Side-chain chemistry of a nanobody against a bacterial phosphatase domain

How does a binder hold a surface where acidic and polar side chains lie among small hydrophobic patches and stretches of open backbone? Covering such a site displaces water, and each buried polar group needs a new partner. The surface here, made of helix, strand and loops, belongs to a bacterial phosphotyrosine protein phosphatase I domain-containing protein. All structures and outcomes are computed predictions, and none comes from an experiment.

Target sequence: MKKILFVCSQNRLRSPTAEQVVASRPDLEVDSAGTNNEAENPLTSELVRWADVIVVMEKIHRRKVQQRFRSSLNGKRLNCLDIPDDYAFMVLALITPRHARLDRHLPIS

Starting nanobody (VHH): QVQLVESGGGLVQAEGSLRLSCLVSGDISNYIYMGWYRQAPGKQREFVARITSGGTTAYADSVRGRFTISKDNSKKTLYLQMGSLQPEDTAVYYCRLRDEYNYWGQGTQVTVSS

Structure prediction before any mutation:
């Protein structure tokens, strides 16, 4: 089972769409974390080491992850969607097969 | 605020069965999934099983066919029925509820003797 970590400023996985996406990918273990100090699920070195693939929303998130977690990132796939962070609650909807940008960053099952 | 309390752990012989329970307190009207994770000594916490709020299940390959996750929303309780237990299933088992926040229980010890 591949482990996918989505990274944004705040961790927003609340939508009914997120439930549907998780239900449609039983082959993936999915989690999310935020880079802000007050994030609901803060990004940690443990989460970075847990992940097989890290998907960030914006280039600022990629830079924060690379700067803070460099030693934990060795051998990890780190992809940037380049999508505004205020759409973070839609992040799980973007792992469906029909979204071409996200599909290139997820393992084929 | 959501709180999770696991129970049902213990010592069982190989090939035996156990049923874990996780009582959830607080508001569960809007969660994505609940699940079970486990951590053996010296290992990272690993995924065991999850059930979405809509009832769709997923299992780790190591437990598929032996373990069954279920829930009872009226009792605010998550279950893990564990069958055909082996010594490698020995771990602390944690209940998780995922909504916008990430809630964990304190864990319950499962020990499988040979």
């Amino acid at each position: 089972m591949k482990k996918i970590l989505f990274v944004c400023s705040q961790n927003r996985l609340r939508s009914p769409t997120a439930e549907q996406v998780v239900a449609s990918r039983p082959d993936l273990e999915v989690d999310s974390a935020g880079t802000n100090n007050e994030a609901e699920n803060p990004l940690t070195s443990e989460l970075v080491r847990w992940a097989d693939v890290i998907v960030v929303m914006e280039k600022i998130h990629r830079r924060k992850v690379q700067q803070r977690f460099r030693s934990s990132l060795n051998g990890k796939r780190l992809n940037c969607l380049d999508i505004p962070d205020d759409y973070a609650f839609m992040v799980l909807a973007l792992i469906t097969p029909r979204h071409a940008r996200l599909d290139r960053h997820l393992p084929i099952s | 605020q959501v709180q999770l309390v696991e129970s049902g752990g213990g010592l069982v012989q190989a090939e035996g069965s156990l049923r874990l329970s996780c009582l959830v307190s607080g508001d569960i009207s809007n969660y994505i999934y609940m699940g079970w994770y486990r951590q053996a000594p010296g290992k990272q916490r690993e995924f065991v099983a999850r059930i979405t709020s809509g009832g769709t299940t997923a299992y780790a390959d190591s437990v598929r066919g032996r373990f069954t996750i279920s829930k009872d929303n009226s009792k605010k309780t998550l279950y893990l029925q564990m069958g055909s237990l082996q010594p490698e299933d020995t771990a602390v088992y944690y209940c998780r509820l995922r909504d916008e926040y990430n809630y964990w229980g304190q864990g319950t010890q499962v020990t499988v003797s040979s």

Numbering runs sequentially along each chain and follows no antibody scheme. Substitutions are always in the nanobody, and the residues they contact are the target's. Each variant is compared with the template, the best design up to that point.

The first variant is Arg98→Tyr in CDR3. The arginine forms a salt bridge with target Asp31, hydrogen-bonds to Asn11 and Ser32, and lies against Leu13. The variant ranks worse and has no reliable pose. Tyrosine cannot pair its charge with a carboxylate, which is a likely cost.

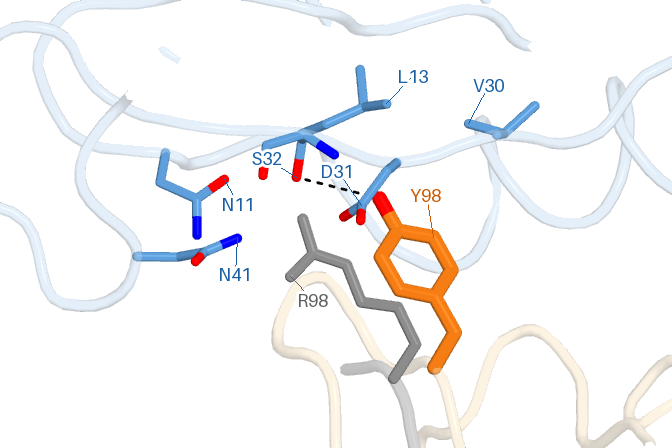
Arg98→Tyr near target Asn11, Asp31 and Ser32, with the old side chain gray, the new one orange and target residues blue. In every panel, a dashed line is a polar contact in that particular model; a bond that most other predictions lack is treated as absent in the text.

In CDR1, Asn30→Thr comes with Ile32→His. Asn30 has no lasting partner, while Ile32 rests on target Leu13, Ala18 and Glu19. The modelled interaction gets weaker, and the placement becomes uncertain. A polar imidazole may suit this partly hydrophobic patch poorly, though the substitutions cannot be separated.

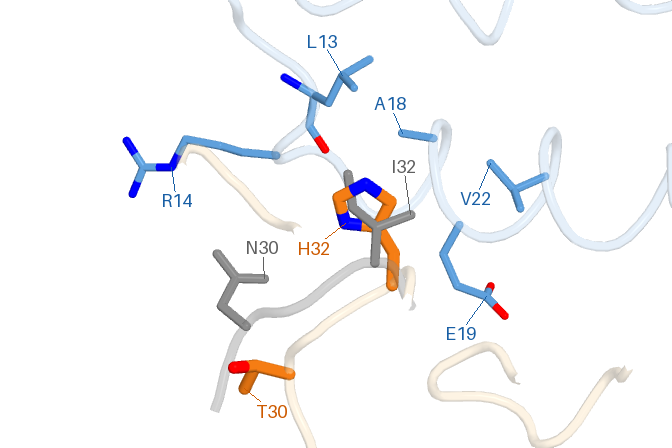
Ile32→His and Asn30→Thr, overlaid on the template's pose, with target Leu13, Ala18 and Glu19.

Arg98→Tyr is next paired with Asp99→Asn. Beside the arginine and its polar network, Asp99 only grazes target Leu13. This pair ranks worse, with no dependable binding geometry. Removing the neighbouring negative charge apparently does not make up for losing the arginine.

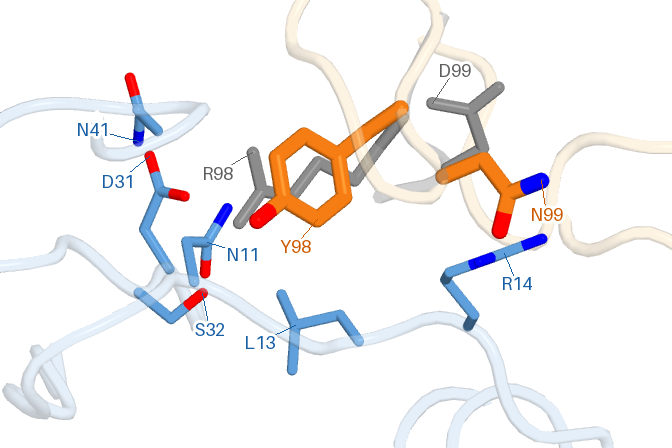
Arg98→Tyr and Asp99→Asn, overlaid on the template's pose, with target Leu13, Asp31 and Ser32.

Asp99→Arg reverses that charge, and Asn102→His replaces a CDR3 residue lying against target Asn41. The variant ranks better and becomes the template. His102 hydrogen-bonds to Asn11, sits against Glu40 and Asn41, and bonds to Glu40 through its backbone. Arg99 finds no steady partner, although its charge may complement the acidic surroundings.

The pose also shifts. Nanobody Ile32 moves onto target Pro16 and Gln20, Tyr33 gains a hydrogen bond to Glu19, and Arg98 now pairs with Glu19 in place of Asp31. Arg50 loses its bond to the Val22 backbone. With so much rearranged, neither substitution can take the credit alone.

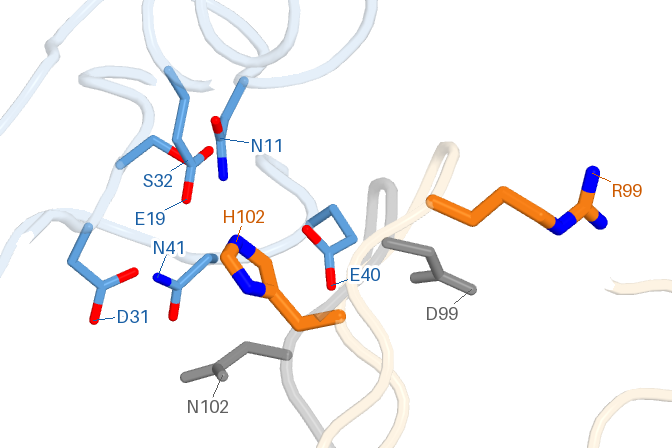
Asn102→His and Asp99→Arg with target Asn11, Glu40 and Asn41.

Glu100→Leu and His102→Gln alter a glutamate that brushes target Asn11 and Arg12, and the histidine just introduced. The modelled interaction weakens. Leu100 makes only glancing contact. Gln102 keeps the backbone bond to Glu40 and hydrogen-bonds to Asn41 instead of Asn11, while nanobody Tyr33 and Arg50 leave target Val30. The lost packing may matter, but the contacts give no clear cause.

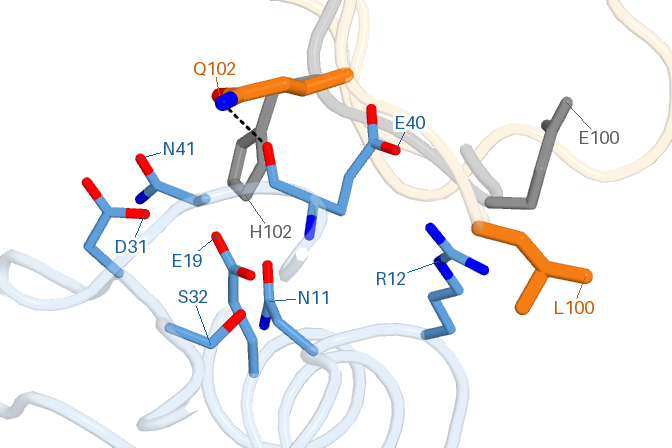
His102→Gln and Glu100→Leu with target Asn11, Arg12, Glu40 and Asn41.

Thr52→Ser removes a methyl group from a CDR2 residue resting on target Ala23. The variant ranks far worse, and no trustworthy pose emerges. Because this change stands alone, it suggests that threonine's branched shape matters, either for the fit against the helix or for holding the loop in place.

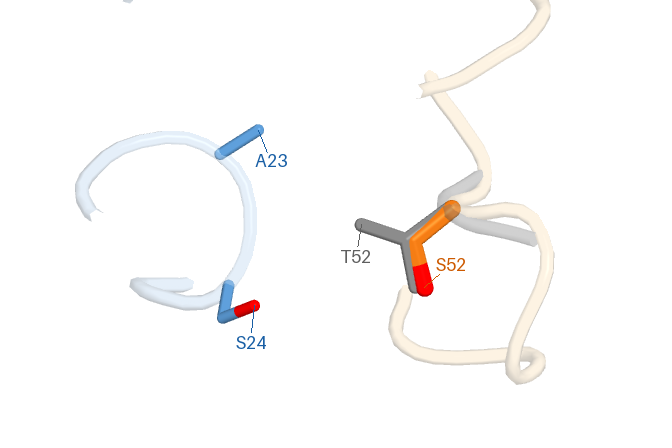
Thr52→Ser, overlaid on the template's pose, with target Ala23 and Ser24.

Arg98→Tyr is now combined with Arg99→Thr. Arg98 bridges to target Glu19 and hydrogen-bonds to Asn11 and Ser32, whereas Arg99 has no regular contact. The result ranks worse. Tyr98 lies on Asp31 and hydrogen-bonds to Ser32, and Thr99 stays unengaged. The pose moves, taking nanobody Ile32 off Pro16 and Gln20 and breaking the bond from Tyr33 to Glu19. New bonds to the target backbone seem not to repay the lost salt bridge and helix contacts.

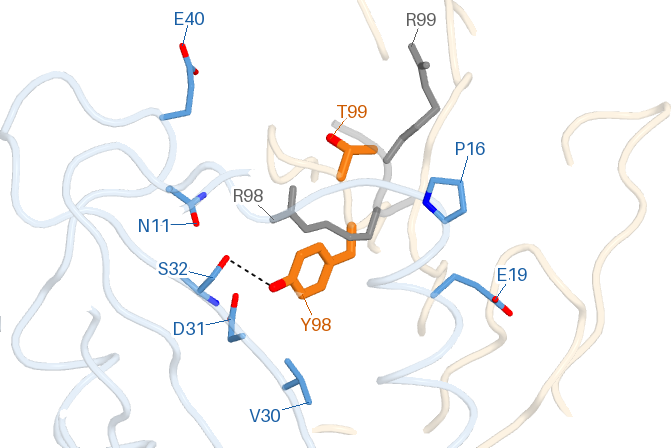
Arg98→Tyr and Arg99→Thr with target Glu19, Asp31 and Ser32.

Ile32→Val shortens the side chain on target Pro16 and Gln20, and Arg96→Asn replaces the CDR3 residue that forms a salt bridge with Asp31. The modelled interaction gets much weaker, leaving the pose unresolved. Reduced hydrophobic cover, the missing charge pair or both could be responsible.

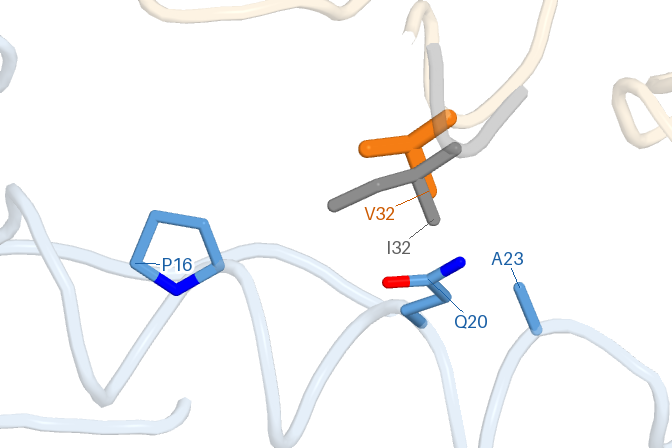
Ile32→Val with target Pro16, Gln20 and Ala23.

The next variant carries Tyr33→Ser and Thr52→His. Tyr33 hydrogen-bonds to target Glu19 and lies over Ala23 and Val30, and Thr52 also meets Ala23. It ranks far worse and has no settled orientation. Serine is probably too short to do the tyrosine's work, and histidine may crowd the helix.

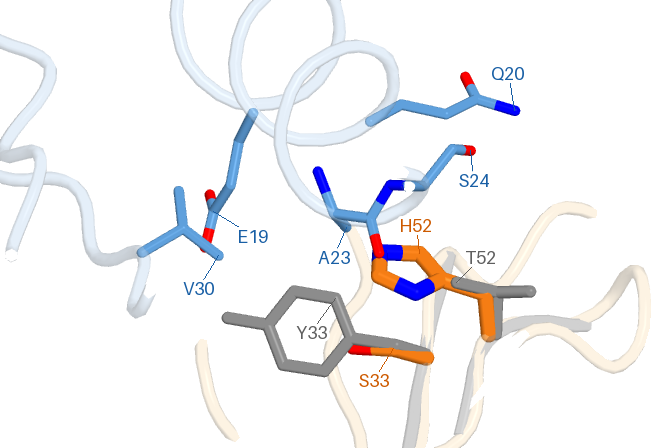
Thr52→His and Tyr33→Ser, overlaid on the template's pose, with target Glu19, Ala23 and Val30.

Ile32→Phe puts a ring in place of the contact with target Pro16 and Gln20, while Arg98→His changes the salt-bridge partner of Glu19. The ranking is far worse, and the complex cannot be placed reliably. Histidine is shorter than arginine and mostly neutral, so it is a plausible cause, though this pair does not isolate it.

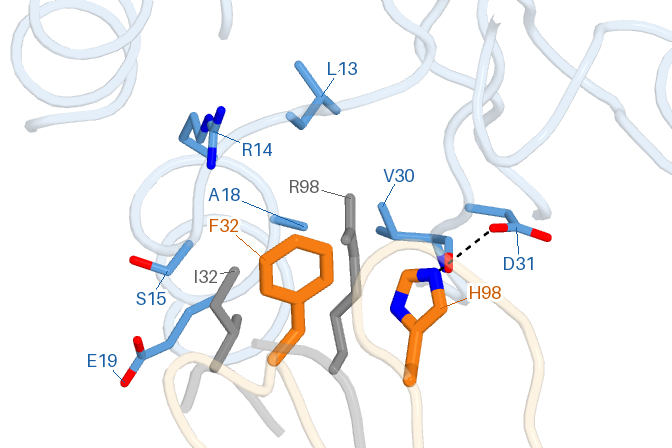
Arg98→His and Ile32→Phe with target Leu13, Glu19 and Asp31.

Ile32→Leu and Tyr33→Asp change adjacent CDR1 residues, one on target Pro16 and Gln20 and the other bonded to Glu19. The modelled interaction is much weaker, with no credible pose. Aspartate would bring a negative charge toward Glu19 and remove the ring, so little can be concluded about leucine.

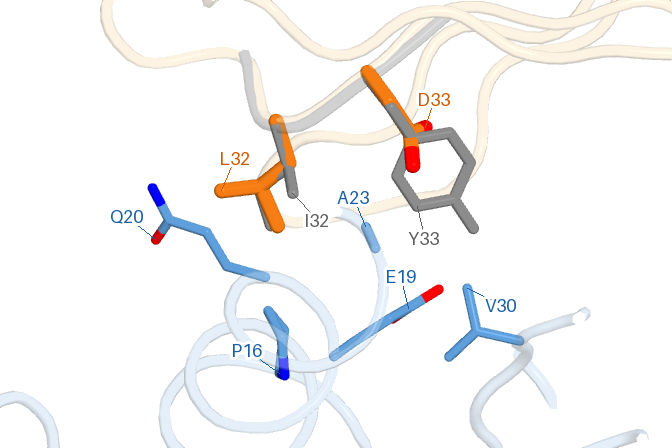
Ile32→Leu and Tyr33→Asp, overlaid on the template's pose, with target Pro16, Glu19 and Gln20.

Thr52→Tyr and His102→Thr act on separate patches, at target Ala23 and at Asn11, Glu40 and Asn41. This variant ranks far worse, and its geometry is uncertain. Tyrosine may be too bulky beside Ala23, and threonine may not reach the histidine's partners.

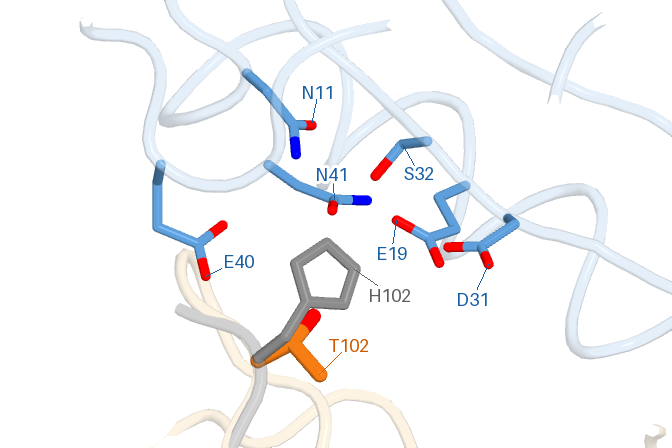
His102→Thr, overlaid on the template's pose, with target Asn11, Glu40 and Asn41.

Ile32→Phe appears again, this time with Thr56→Ile in CDR2. The old residues touch target Pro16 and Gln20, and Ser24, respectively. The modelled interaction gets stronger, and this variant becomes the template. Phe32 and Ile56 keep the same partners, perhaps covering them with more hydrophobic surface, and their contributions cannot be separated. The gain comes although Tyr33 and Arg50 leave target Val30 and His102 loses its bond to Asn11, so those contacts look dispensable. It also points to His98 as the likelier problem in the earlier Phe32 variant.

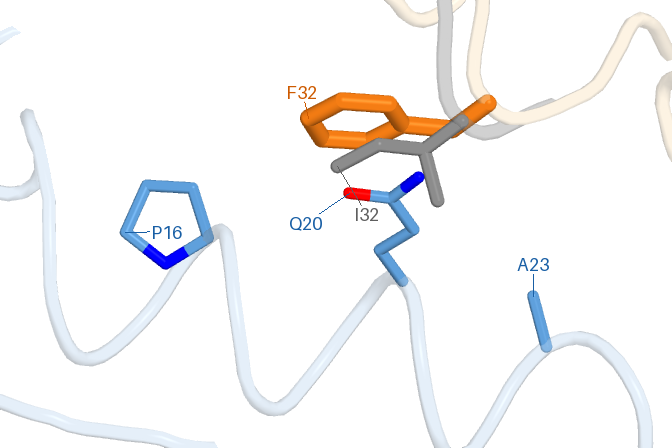
Ile32→Phe with target Pro16, Gln20 and Ala23.

Arg50→Ser and Tyr59→His both fall in CDR2. Arg50 hydrogen-bonds to the backbone of target Ala23, Arg25 and Leu28, while Tyr59 merely skims Met1 and Pro26. The pair ranks far worse and yields no convincing pose. Arginine's long side chain can donate hydrogen bonds to several carbonyls where the helix ends, and serine's inability to do so is the likelier explanation.

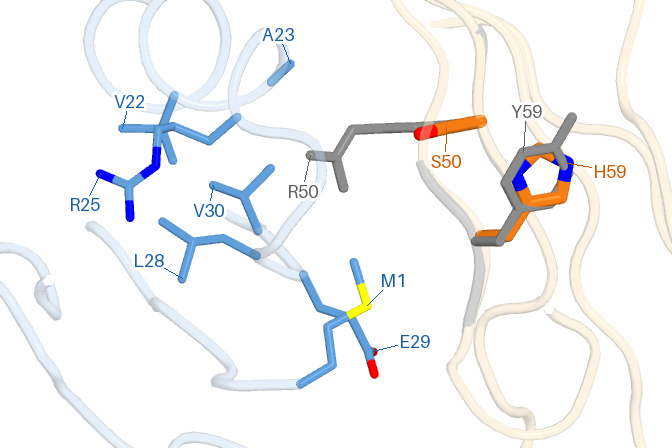
Arg50→Ser and Tyr59→His, overlaid on the template's pose, with target Ala23, Arg25 and Leu28.

Tyr33→Phe removes the hydroxyl from the residue bonded to target Glu19, and Ile56→Leu reshapes the contact with Ser24. Conservative as both are, the modelled interaction gets much weaker and the pose is unreliable. Glu19 may need that hydrogen-bond donor, although an effect of leucine cannot be excluded.

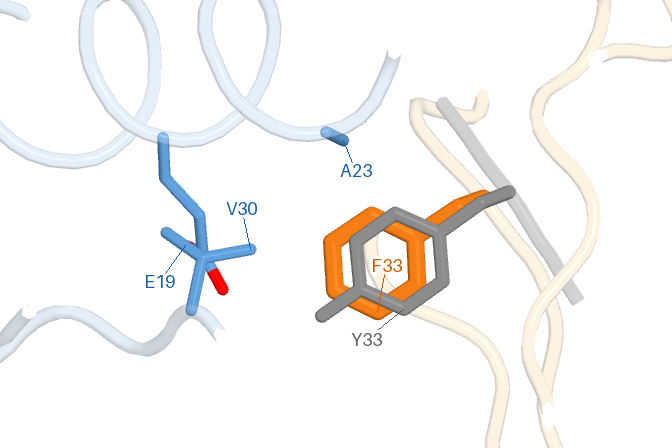
Tyr33→Phe with target Glu19, Ala23 and Val30.

Glu100→Trp changes a CDR3 residue that now has only a faint contact with target Glu40. The variant ranks better and is carried forward as the template. Trp100 lies against Arg12, Leu13 and Pro16, and as the sole substitution it accounts for the gain. The broad indole probably spans a patch that neither glutamate nor the earlier leucine covers well.

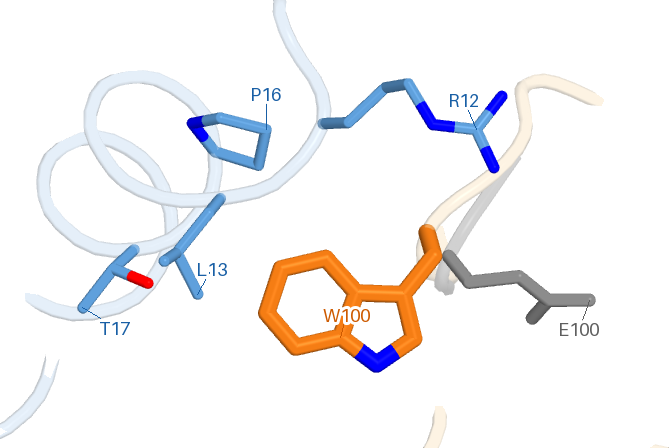
Glu100→Trp with target Arg12, Leu13 and Pro16.

Phe32→Ile restores the original residue at target Pro16 and Gln20, and Tyr33→Trp enlarges the ring beside Glu19 and Ala23. The variant ranks far worse, without a well-defined pose. Earlier templates accommodate Ile32, so suspicion falls mainly on tryptophan, which is bulkier and holds its donor in a different place.

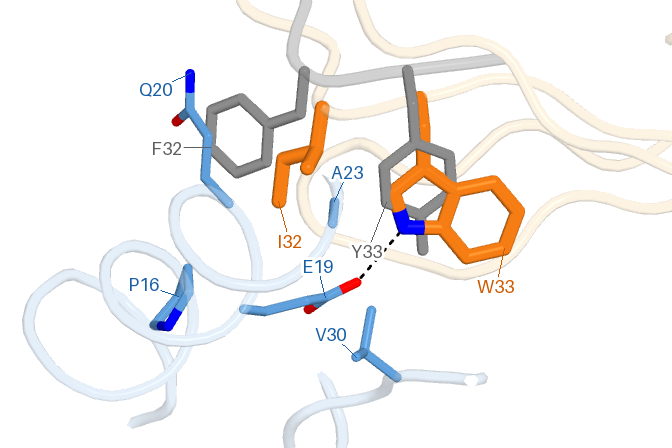
Tyr33→Trp and Phe32→Ile with target Pro16, Glu19 and Gln20.

Thr52→Tyr, at target Ala23, is combined with Arg98→Lys, at the residue that bridges to Glu19 and hydrogen-bonds to Ser32. The modelled interaction becomes much weaker, and no pose can be trusted. Lysine keeps the charge but may not hold both partners as a guanidinium can. Tyr52 also occurs in an earlier poor variant, so lysine's share is unknown.

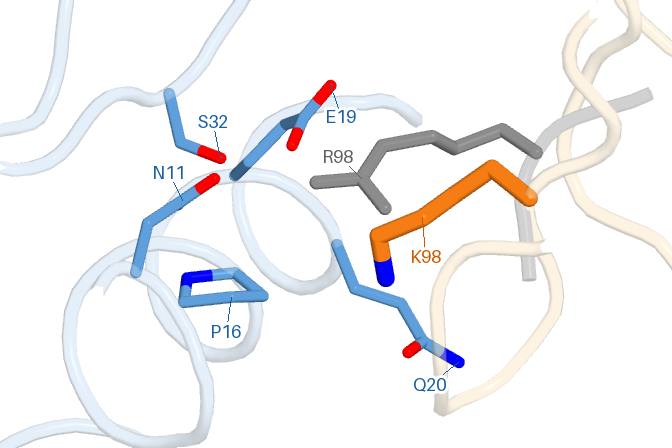
Arg98→Lys with target Glu19 and Ser32.

The best design overall is the Glu100→Trp variant, which also carries Ile32→Phe, Thr56→Ile, Asp99→Arg and Asn102→His. It ranks far better than the starting nanobody, and its interface is predicted with confidence.

Final sequence: QVQLVESGGGLVQAEGSLRLSCLVSGDISNYFYMGWYRQAPGKQREFVARITSGGITAYADSVRGRFTISKDNSKKTLYLQMGSLQPEDTAVYYCRLRRWYHYWGQGTQVTVSS

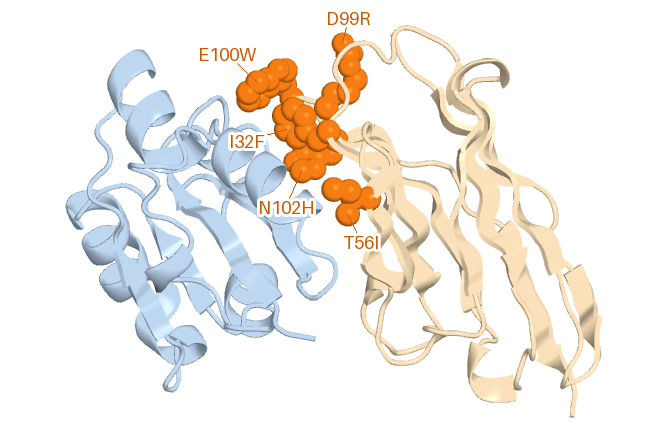
The final complex, with the target pale blue, the nanobody pale orange and the side chains that differ from the start as orange spheres.

Against this target, the predictions favor a polar core with hydrophobic cover around it. Nanobody Arg98 and Tyr33 serve target Glu19, Arg96 pairs with Asp31, and Arg50 binds the backbone of Ala23, Arg25 and Leu28. These positions appear to need long hydrogen-bond donors, positively charged in the case of the arginines, though only Arg98 is tested alone. Position 52 favors a small branched threonine against Ala23.

Around that core, the predictions favor tryptophan at nanobody position 100 over target Arg12, Leu13 and Pro16, and, as a pair, Phe32 on Pro16 and Gln20 with Ile56 on Ser24. Arg99 and His102 also help as a pair, although neither is among the final contacts. Support comes from Tyr101 on target Glu40, Ala58 on Pro26, and framework residues Phe47, Gln44 and Asp61 near Met1, Glu29 and Glu46, none of which is varied. The changes to avoid are removing the core arginines, shrinking or enlarging Thr52, and replacing Tyr33, even with another aromatic residue.